# Shaping a nanobody against a worm trafficking protein

Our target is the trafficking protein particle complex subunit 3 homolog from Caenorhabditis briggsae.

Here is its sequence: MSKAIKQNLADSKKMSAELFCLTYGAMVTEMLKDYEDPKDVTVQLDKMGFNMGTRLADDFLAKNANVPRCVDTRQIADVLCRNAIPCYLGVSATASSWSSGDREFIITLESNPLTELVQVPPNLVSAGLSYSQMIAGAIRGALEAVHFKVYASAADSGANTEIRIRFDQVLKDSLPAGEDD

And here is the nanobody we start from: EVQLVESGGGLVQPGGSLRLSCAASGFRFALYMMSWVRQAPGKGLEWIGRIDQFGKTKYNPSLKSLVTISRDNSKNTLYLQMNSLRAEDTATYYCAKDDYGDDDDDDPFDGIDYWGQGTTVTVSS

Predicted complex (target, then binder):
């Protein structure tokens, strides 16, 4: 009973992810037609991701009241990889490659729903297209919504997608509590 | 282990052009900014320019008309195209991994954490 329900939910999420993957690919293709430079498409994907991420942060906090408030970058990476990424992308994620001082880490996605059904041409990558940058943008937007300014970039390498997160400034202890609801 | 290997240096006549390459390994090249830096014999370091992970560039204003930085993330390679070379461009040219540079004209070396061995360019008059 419980296993059958979990399997039905997994099948539903997989079908939705495949539809999103194809829709995303069509959108990127149209943007490549509209913009002369693939670098500009990457910038737009980042901006779209950022706007989505601020909304996802509100949704995540509303749904996950039991997740402890993060006080350092290690806890943030843990929440992203264990909770947020599986919840919204349905894939496994790990954090690694920590910089001295823990200001930077790299998230590796075990699989990427955006690239599952497509192969990005190497010439577009060479021209500056980061196909998965929308995911990096969403992480940046979500973190900024909870007062962490970061730099985020994504690159696809074979079956893996890697997302670099570097904290520019942590404002959590210097700002008055201005949280709204 | 981070490795940055520059190549393409050599002897070139004044007015000539040269393209330097930097092969990167040991880190996720596509996720990082990269810089070119040079050092003429007996002189200090001179920052040439930077390219972010998306291909956007910023140059030392004194060199902007002479150089073009590009990258190929599919090959983990950074490039420096130099044109109209002069004797004063004789230097060792270094590829550098740039953690993050601030656009507010701060020290352009502040984000650089790894350097290559360099490749020597000699412009003989």

The site spans helices, strands and loops of the target. The helices supply K39, D40, T42, V43 and Q133, the strands E104, I106, Y151, S153, E162, R164 and R166, and the loops R103 and G128. We number each chain sequentially, without an antibody scheme. Every structure and outcome here is predicted, and none is measured.

Each set of substitutions is made on the best nanobody so far, which we call the working design, and compared with it.

## 1. R28W and F54N

We begin with R28W in the nanobody's CDR1 and F54N in CDR2. The starting design cannot be placed reliably on the target, so we have no old contacts to describe. The new design comes out behind in the prediction. Its placement is also uncertain, leaving the loss unexplained.

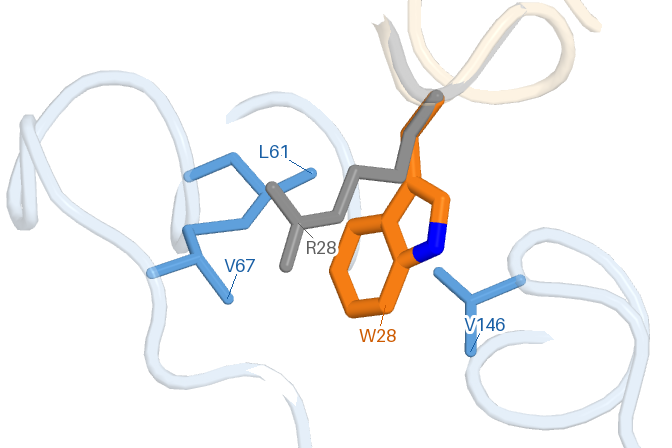
R28W near target L61, V67 and V146, with the old side chain gray, the new one orange and target residues blue. Throughout, dashed lines are the polar contacts of just the one model drawn; only those that persist from model to model count as bonds in the text.

## 2. L31Q, Q53H and Y100L

Next, L31Q, Q53H and Y100L change one residue in each binding loop, again without known contacts. This is a predicted loss. No dependable pose emerges to tell us why, and we keep the starting design.

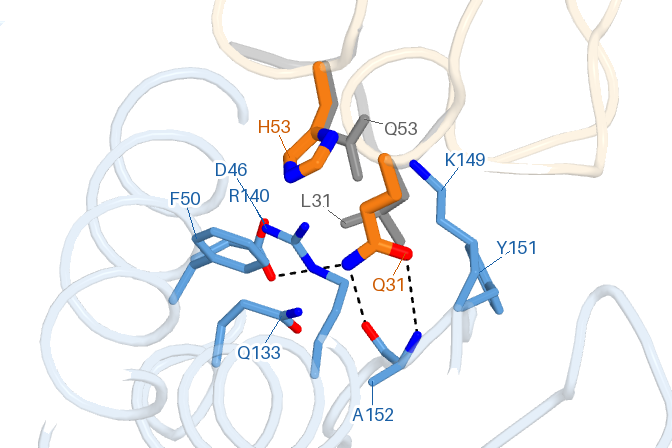
L31Q and Q53H, with target residues including Q133, K149 and Y151.

## 3. R28Q and D99H

R28Q and D99H remove a charge each from CDR1 and CDR3, neither with an identifiable partner. The prediction hardly moves. The pose stays unresolved, and neither substitution is kept.

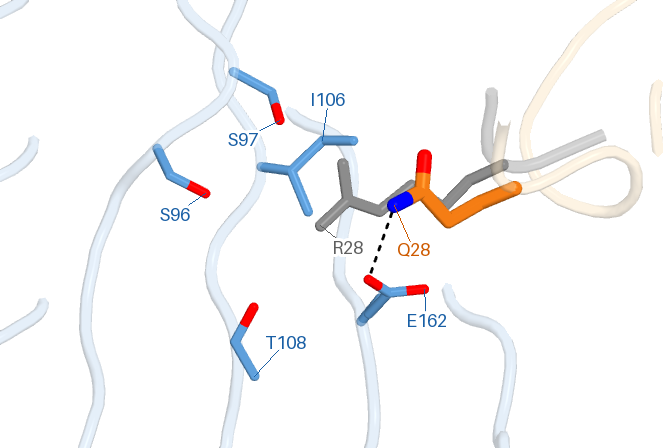
R28Q near target S97, I106 and E162.

## 4. Q53E, F54H and D99L

Now take Q53E and F54H in CDR2 with D99L in CDR3, still with no contacts to guide us. This design comes out ahead in the prediction and becomes the working design.

We now have a credible pose. Binder E53 hydrogen-bonds to target Y151 and S153, while H54 rests against target T42, G128 and S130 and hydrogen-bonds to Q133. Binder L99 lies against target R166, and its backbone hydrogen-bonds to R164. The polar CDR2 pair plausibly suits this polar patch, though we cannot divide the credit.

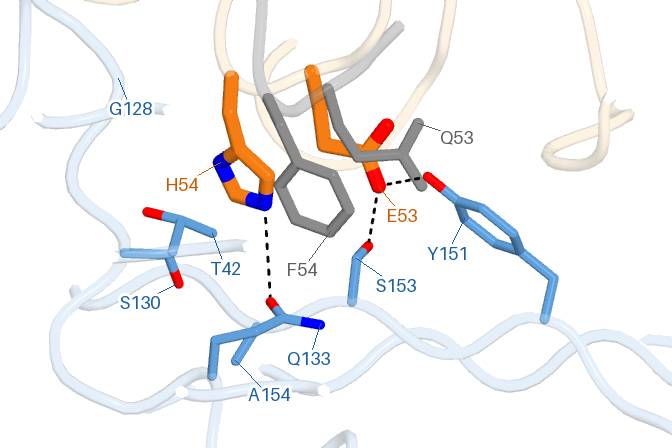
F54H and Q53E among target T42, Q133, Y151 and S153.

## 5. H54F and K56G

H54F removes the histidine bonded to target Q133, and K56G removes a salt bridge to target D40. The prediction is about level, so we keep neither. F54 still packs against target T42 and Q133, while G56 only grazes K39. New hydrogen bonds elsewhere, including binder S74 to target S126, may offset what is lost.

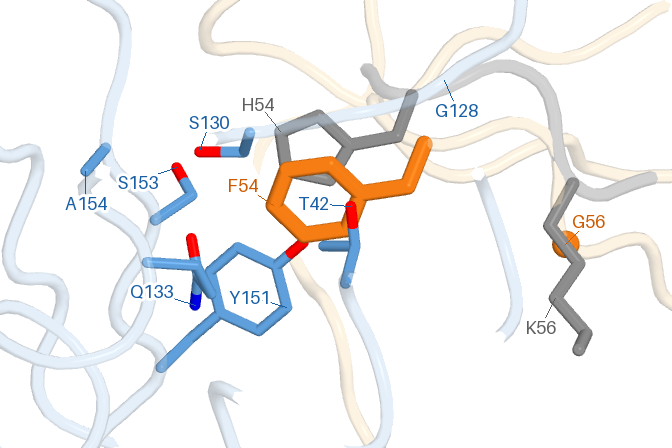
H54F and K56G, with target T42, S130, Q133 and S153.

## 6. Y32I and G55Q

Y32I replaces a tyrosine that hydrogen-bonds to target E104 and leans on R164, and G55Q replaces a glycine that brushes target K39. We see a large predicted loss, and the pose becomes unreliable. Isoleucine lacks both the ring and the hydroxyl, which may be the cause, but the glutamine could contribute.

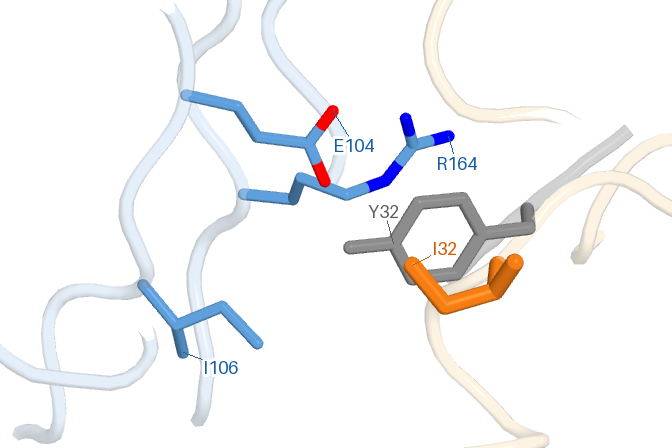
Y32I beside target E104, I106 and R164.

## 7. H54Q, G101Y and D102M

Consider H54Q, G101Y and D102M. The histidine bonds to target Q133, the glycine skims Y151, and the aspartate sits near the like-charged target D168. The design comes out far behind in the prediction, with no trustworthy placement. Perhaps losing the histidine ring outweighs any relief from repulsion, although we have no new contacts to check.

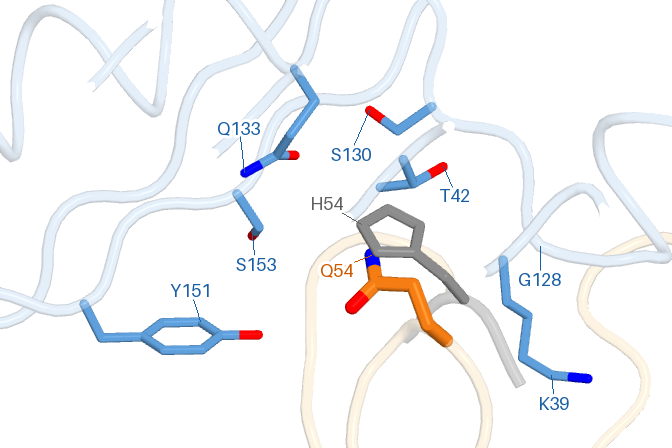
H54Q near target T42, G128, S130 and Q133.

## 8. L31V, Y32D and D104E

Here we have L31V, Y32D and D104E. Binder L31 nestles among target I106, A154, A155, E162 and R164, Y32 bonds to target E104, and D104 has no steady partner. The predicted loss is large, and the pose is no longer dependable. Valine may be too short for that niche, and aspartate at 32 could repel target E104.

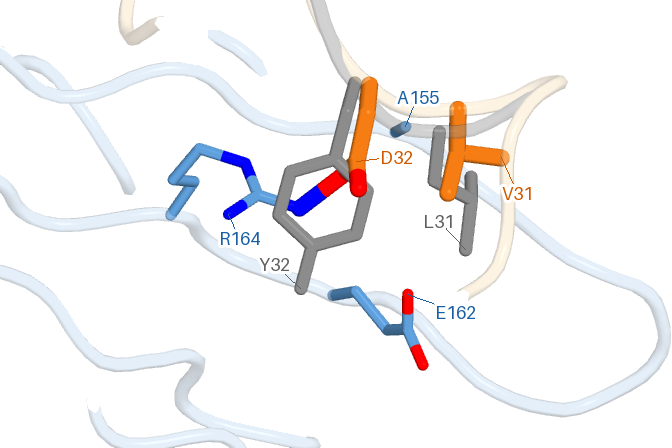
L31V and Y32D, with target A155, E162 and R164.

## 9. D52S, K56Y and G101Y

D52S changes a residue without a steady contact, K56Y replaces the salt bridge to target D40, and G101Y enlarges the glycine beside target Y151. The result is a slight predicted gain, and we carry all three forward.

Y56 packs against target K39 and V43 and hydrogen-bonds to D40, while Y101 meets target Y151. The rings probably add useful contact surface. Evidently G101Y, also present in design 7, can be accommodated.

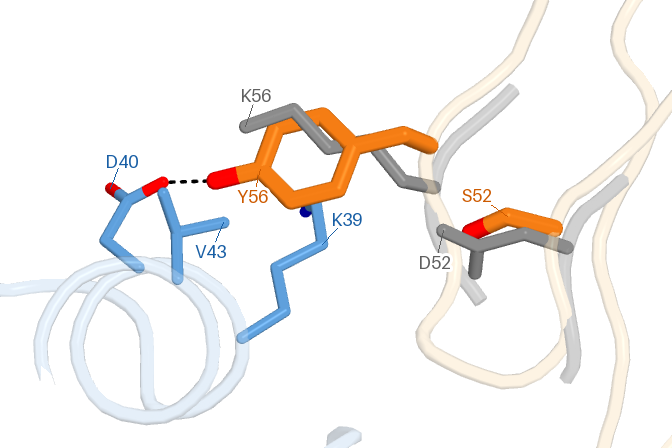
K56Y and D52S, with target K39, D40 and V43.

## 10. R28S, H54F and Y56G

R28S shortens an arginine that packs against target I106 and forms a salt bridge with E162. H54F changes the ring on target T42, and Y56G removes the one on K39 and V43. This design comes out behind in the prediction. S28 retains just a hydrogen bond to target E162, and G56 scarcely reaches K39. F54 touches more of the target, but apparently too little to compensate.

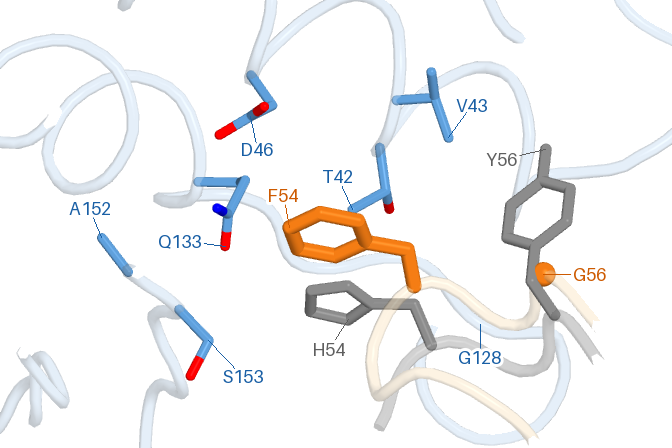
H54F and Y56G, with target T42, V43, D46 and Q133.

## 11. R28Y, L31H and Y56W

What about R28Y, L31H and Y56W? These alter the salt bridge to target E162, the leucine against I106 and the hydrogen bond to D40. A large predicted loss follows, leaving no reliable pose. Polar histidine may fit the leucine's niche poorly, though either bulky ring could share the blame.

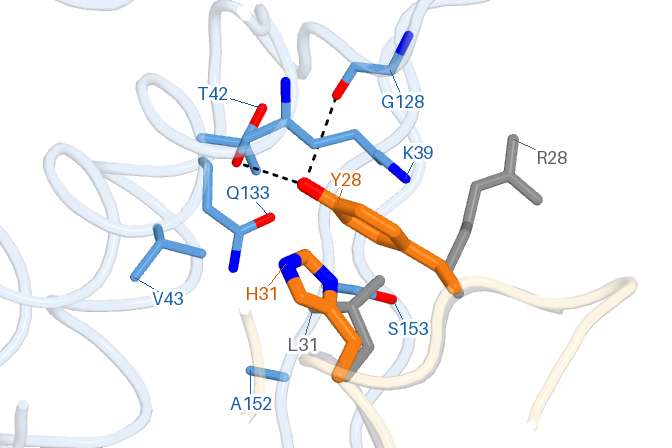
L31H and R28Y, with target residues including K39, T42 and Q133.

## 12. M33P and G55V

M33P replaces a CDR1 methionine resting on target Y151, and G55V replaces the CDR2 glycine near target K39. The pair comes out far ahead in the prediction, giving us a new working design.

V55 now packs against target G128, while P33 only brushes Y151 and R164. Binder Y100 gains hydrogen bonds to target R103 and R166. The direct contacts seem too modest to explain the gain. Both new residues restrict backbone motion, so one or both may steady the loops.

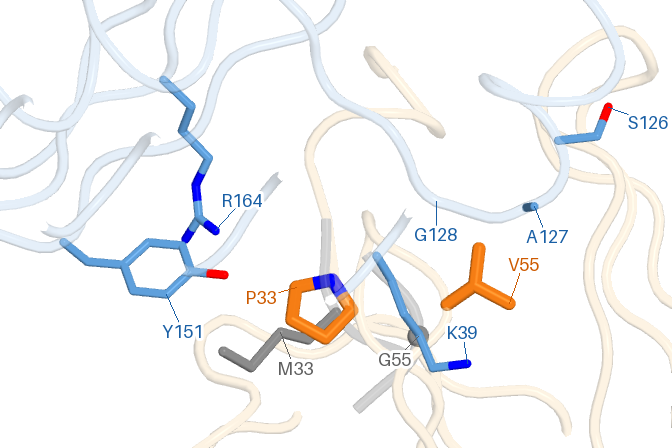
G55V and M33P, with target K39, G128, Y151 and R164.

## 13. A30S and Y56I

A30S changes an alanine grazing target A155, and Y56I changes the tyrosine on target K39, V43 and D40. The prediction is essentially unchanged, and the working design stays. S30 remains peripheral, and I56 keeps the packing against target K39. Binder Y100 loses its new hydrogen bonds, suggesting that they alone do not explain the previous gain.

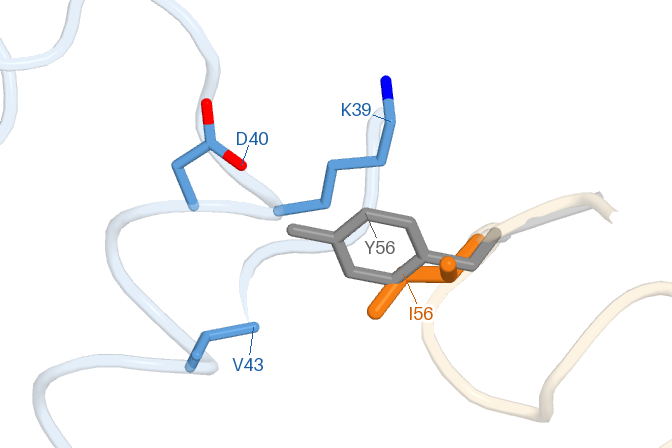
Y56I beside target K39, D40 and V43.

## 14. R28D, A30W and E53T

R28D reverses the charge facing target E162, A30W adds bulk beside A155, and E53T shortens the side chain bonded to target Y151 and S153. In the prediction, this design falls far behind. It cannot be placed confidently, so repulsion, crowding and lost hydrogen bonds all remain possible causes.

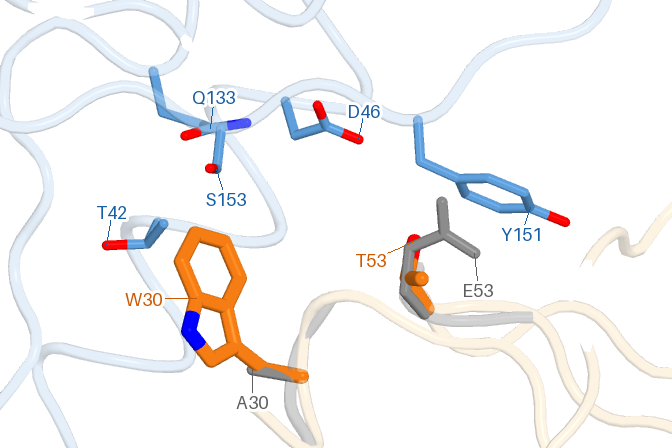
E53T and A30W, with target Q133, Y151 and S153.

## 15. E53F and V55W

E53F and V55W put aromatic rings where glutamate bonds to target Y151 and S153 and valine meets G128. We get a predicted loss. F53 packs against target Q133 and S153, and W55 spreads over K39, S126, A127 and G128. The hydrogen bonds from binder positions 53 and 100 disappear, and the extra packing probably cannot replace them.

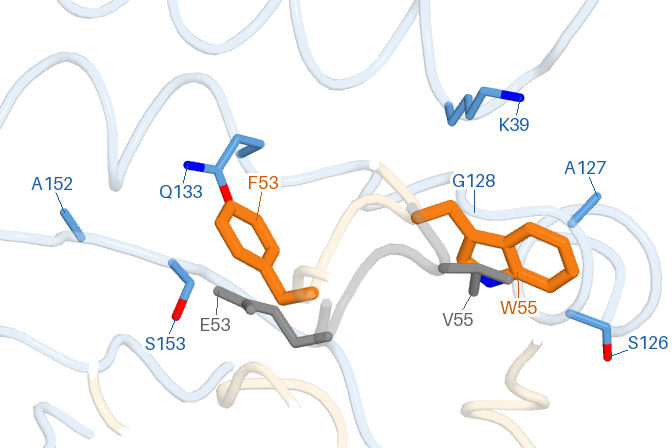
V55W and E53F among target K39, G128, Q133 and S153.

## 16. Y56I and D103E

Y56I again replaces the tyrosine bonded to target D40, now with D103E at a CDR3 position lacking steady contacts. The two designs are roughly even in the prediction, and we retain the working design. I56 again rests on target K39, suggesting that the hydrogen bond to D40 is dispensable.

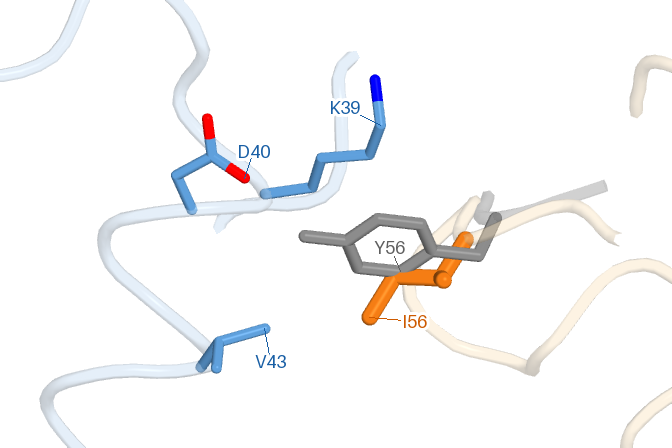
Y56I with target K39, D40 and V43.

## 17. H54Y, Y56E and L99E

H54Y and Y56E replace the partners of target Q133 and D40, while L99E puts a charge where leucine lies against target R166. The outcome is a large predicted loss. E99 does form a salt bridge with R166, but Y54 loses the bond to Q133, and E56 brings negative charge close to D40. That repulsion, together with hydrogen bonds lost from binder E53 and Y100, may outweigh the new bridge.

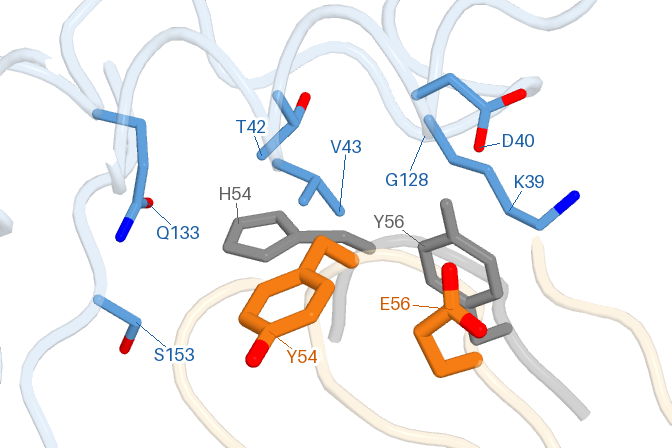
H54Y and Y56E, with target K39, D40, T42 and Q133.

## What this target wants

The best overall is design 12, far ahead of the start in the prediction and with a confidently modelled interface. It carries M33P, D52S, Q53E, F54H, G55V, K56Y, D99L and G101Y.

Here is its sequence: EVQLVESGGGLVQPGGSLRLSCAASGFRFALYPMSWVRQAPGKGLEWIGRISEHVYTKYNPSLKSLVTISRDNSKNTLYLQMNSLRAEDTATYYCAKDLYYDDDDDDPFDGIDYWGQGTTVTVSS

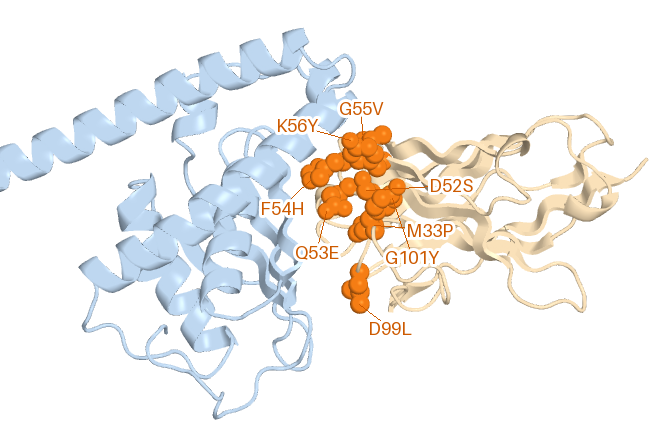
The final complex, with the target pale blue, the binder pale orange and substituted side chains as orange spheres.

In CDR1, the predictions favor keeping a positive R28 opposite target E162, a hydrophobic L31 against I106, and an aromatic Y32 whose hydroxyl can reach E104. In CDR2, they favor hydrogen bonding, with E53 facing target Y151 and S153, and H54 facing Q133. Binder position 56 accepts tyrosine or isoleucine against target K39. In CDR3, L99 and Y100 pack against target R166. Binder P33 and V55 together bring a large predicted gain, possibly through loop shape.

The predictions disfavor designs that put acidic side chains opposite target D40, E104 or E162, replace binder L31 or Y32, or trade E53 and V55 for large rings. Because the substitutions come in groups, these preferences remain inferences for any single position.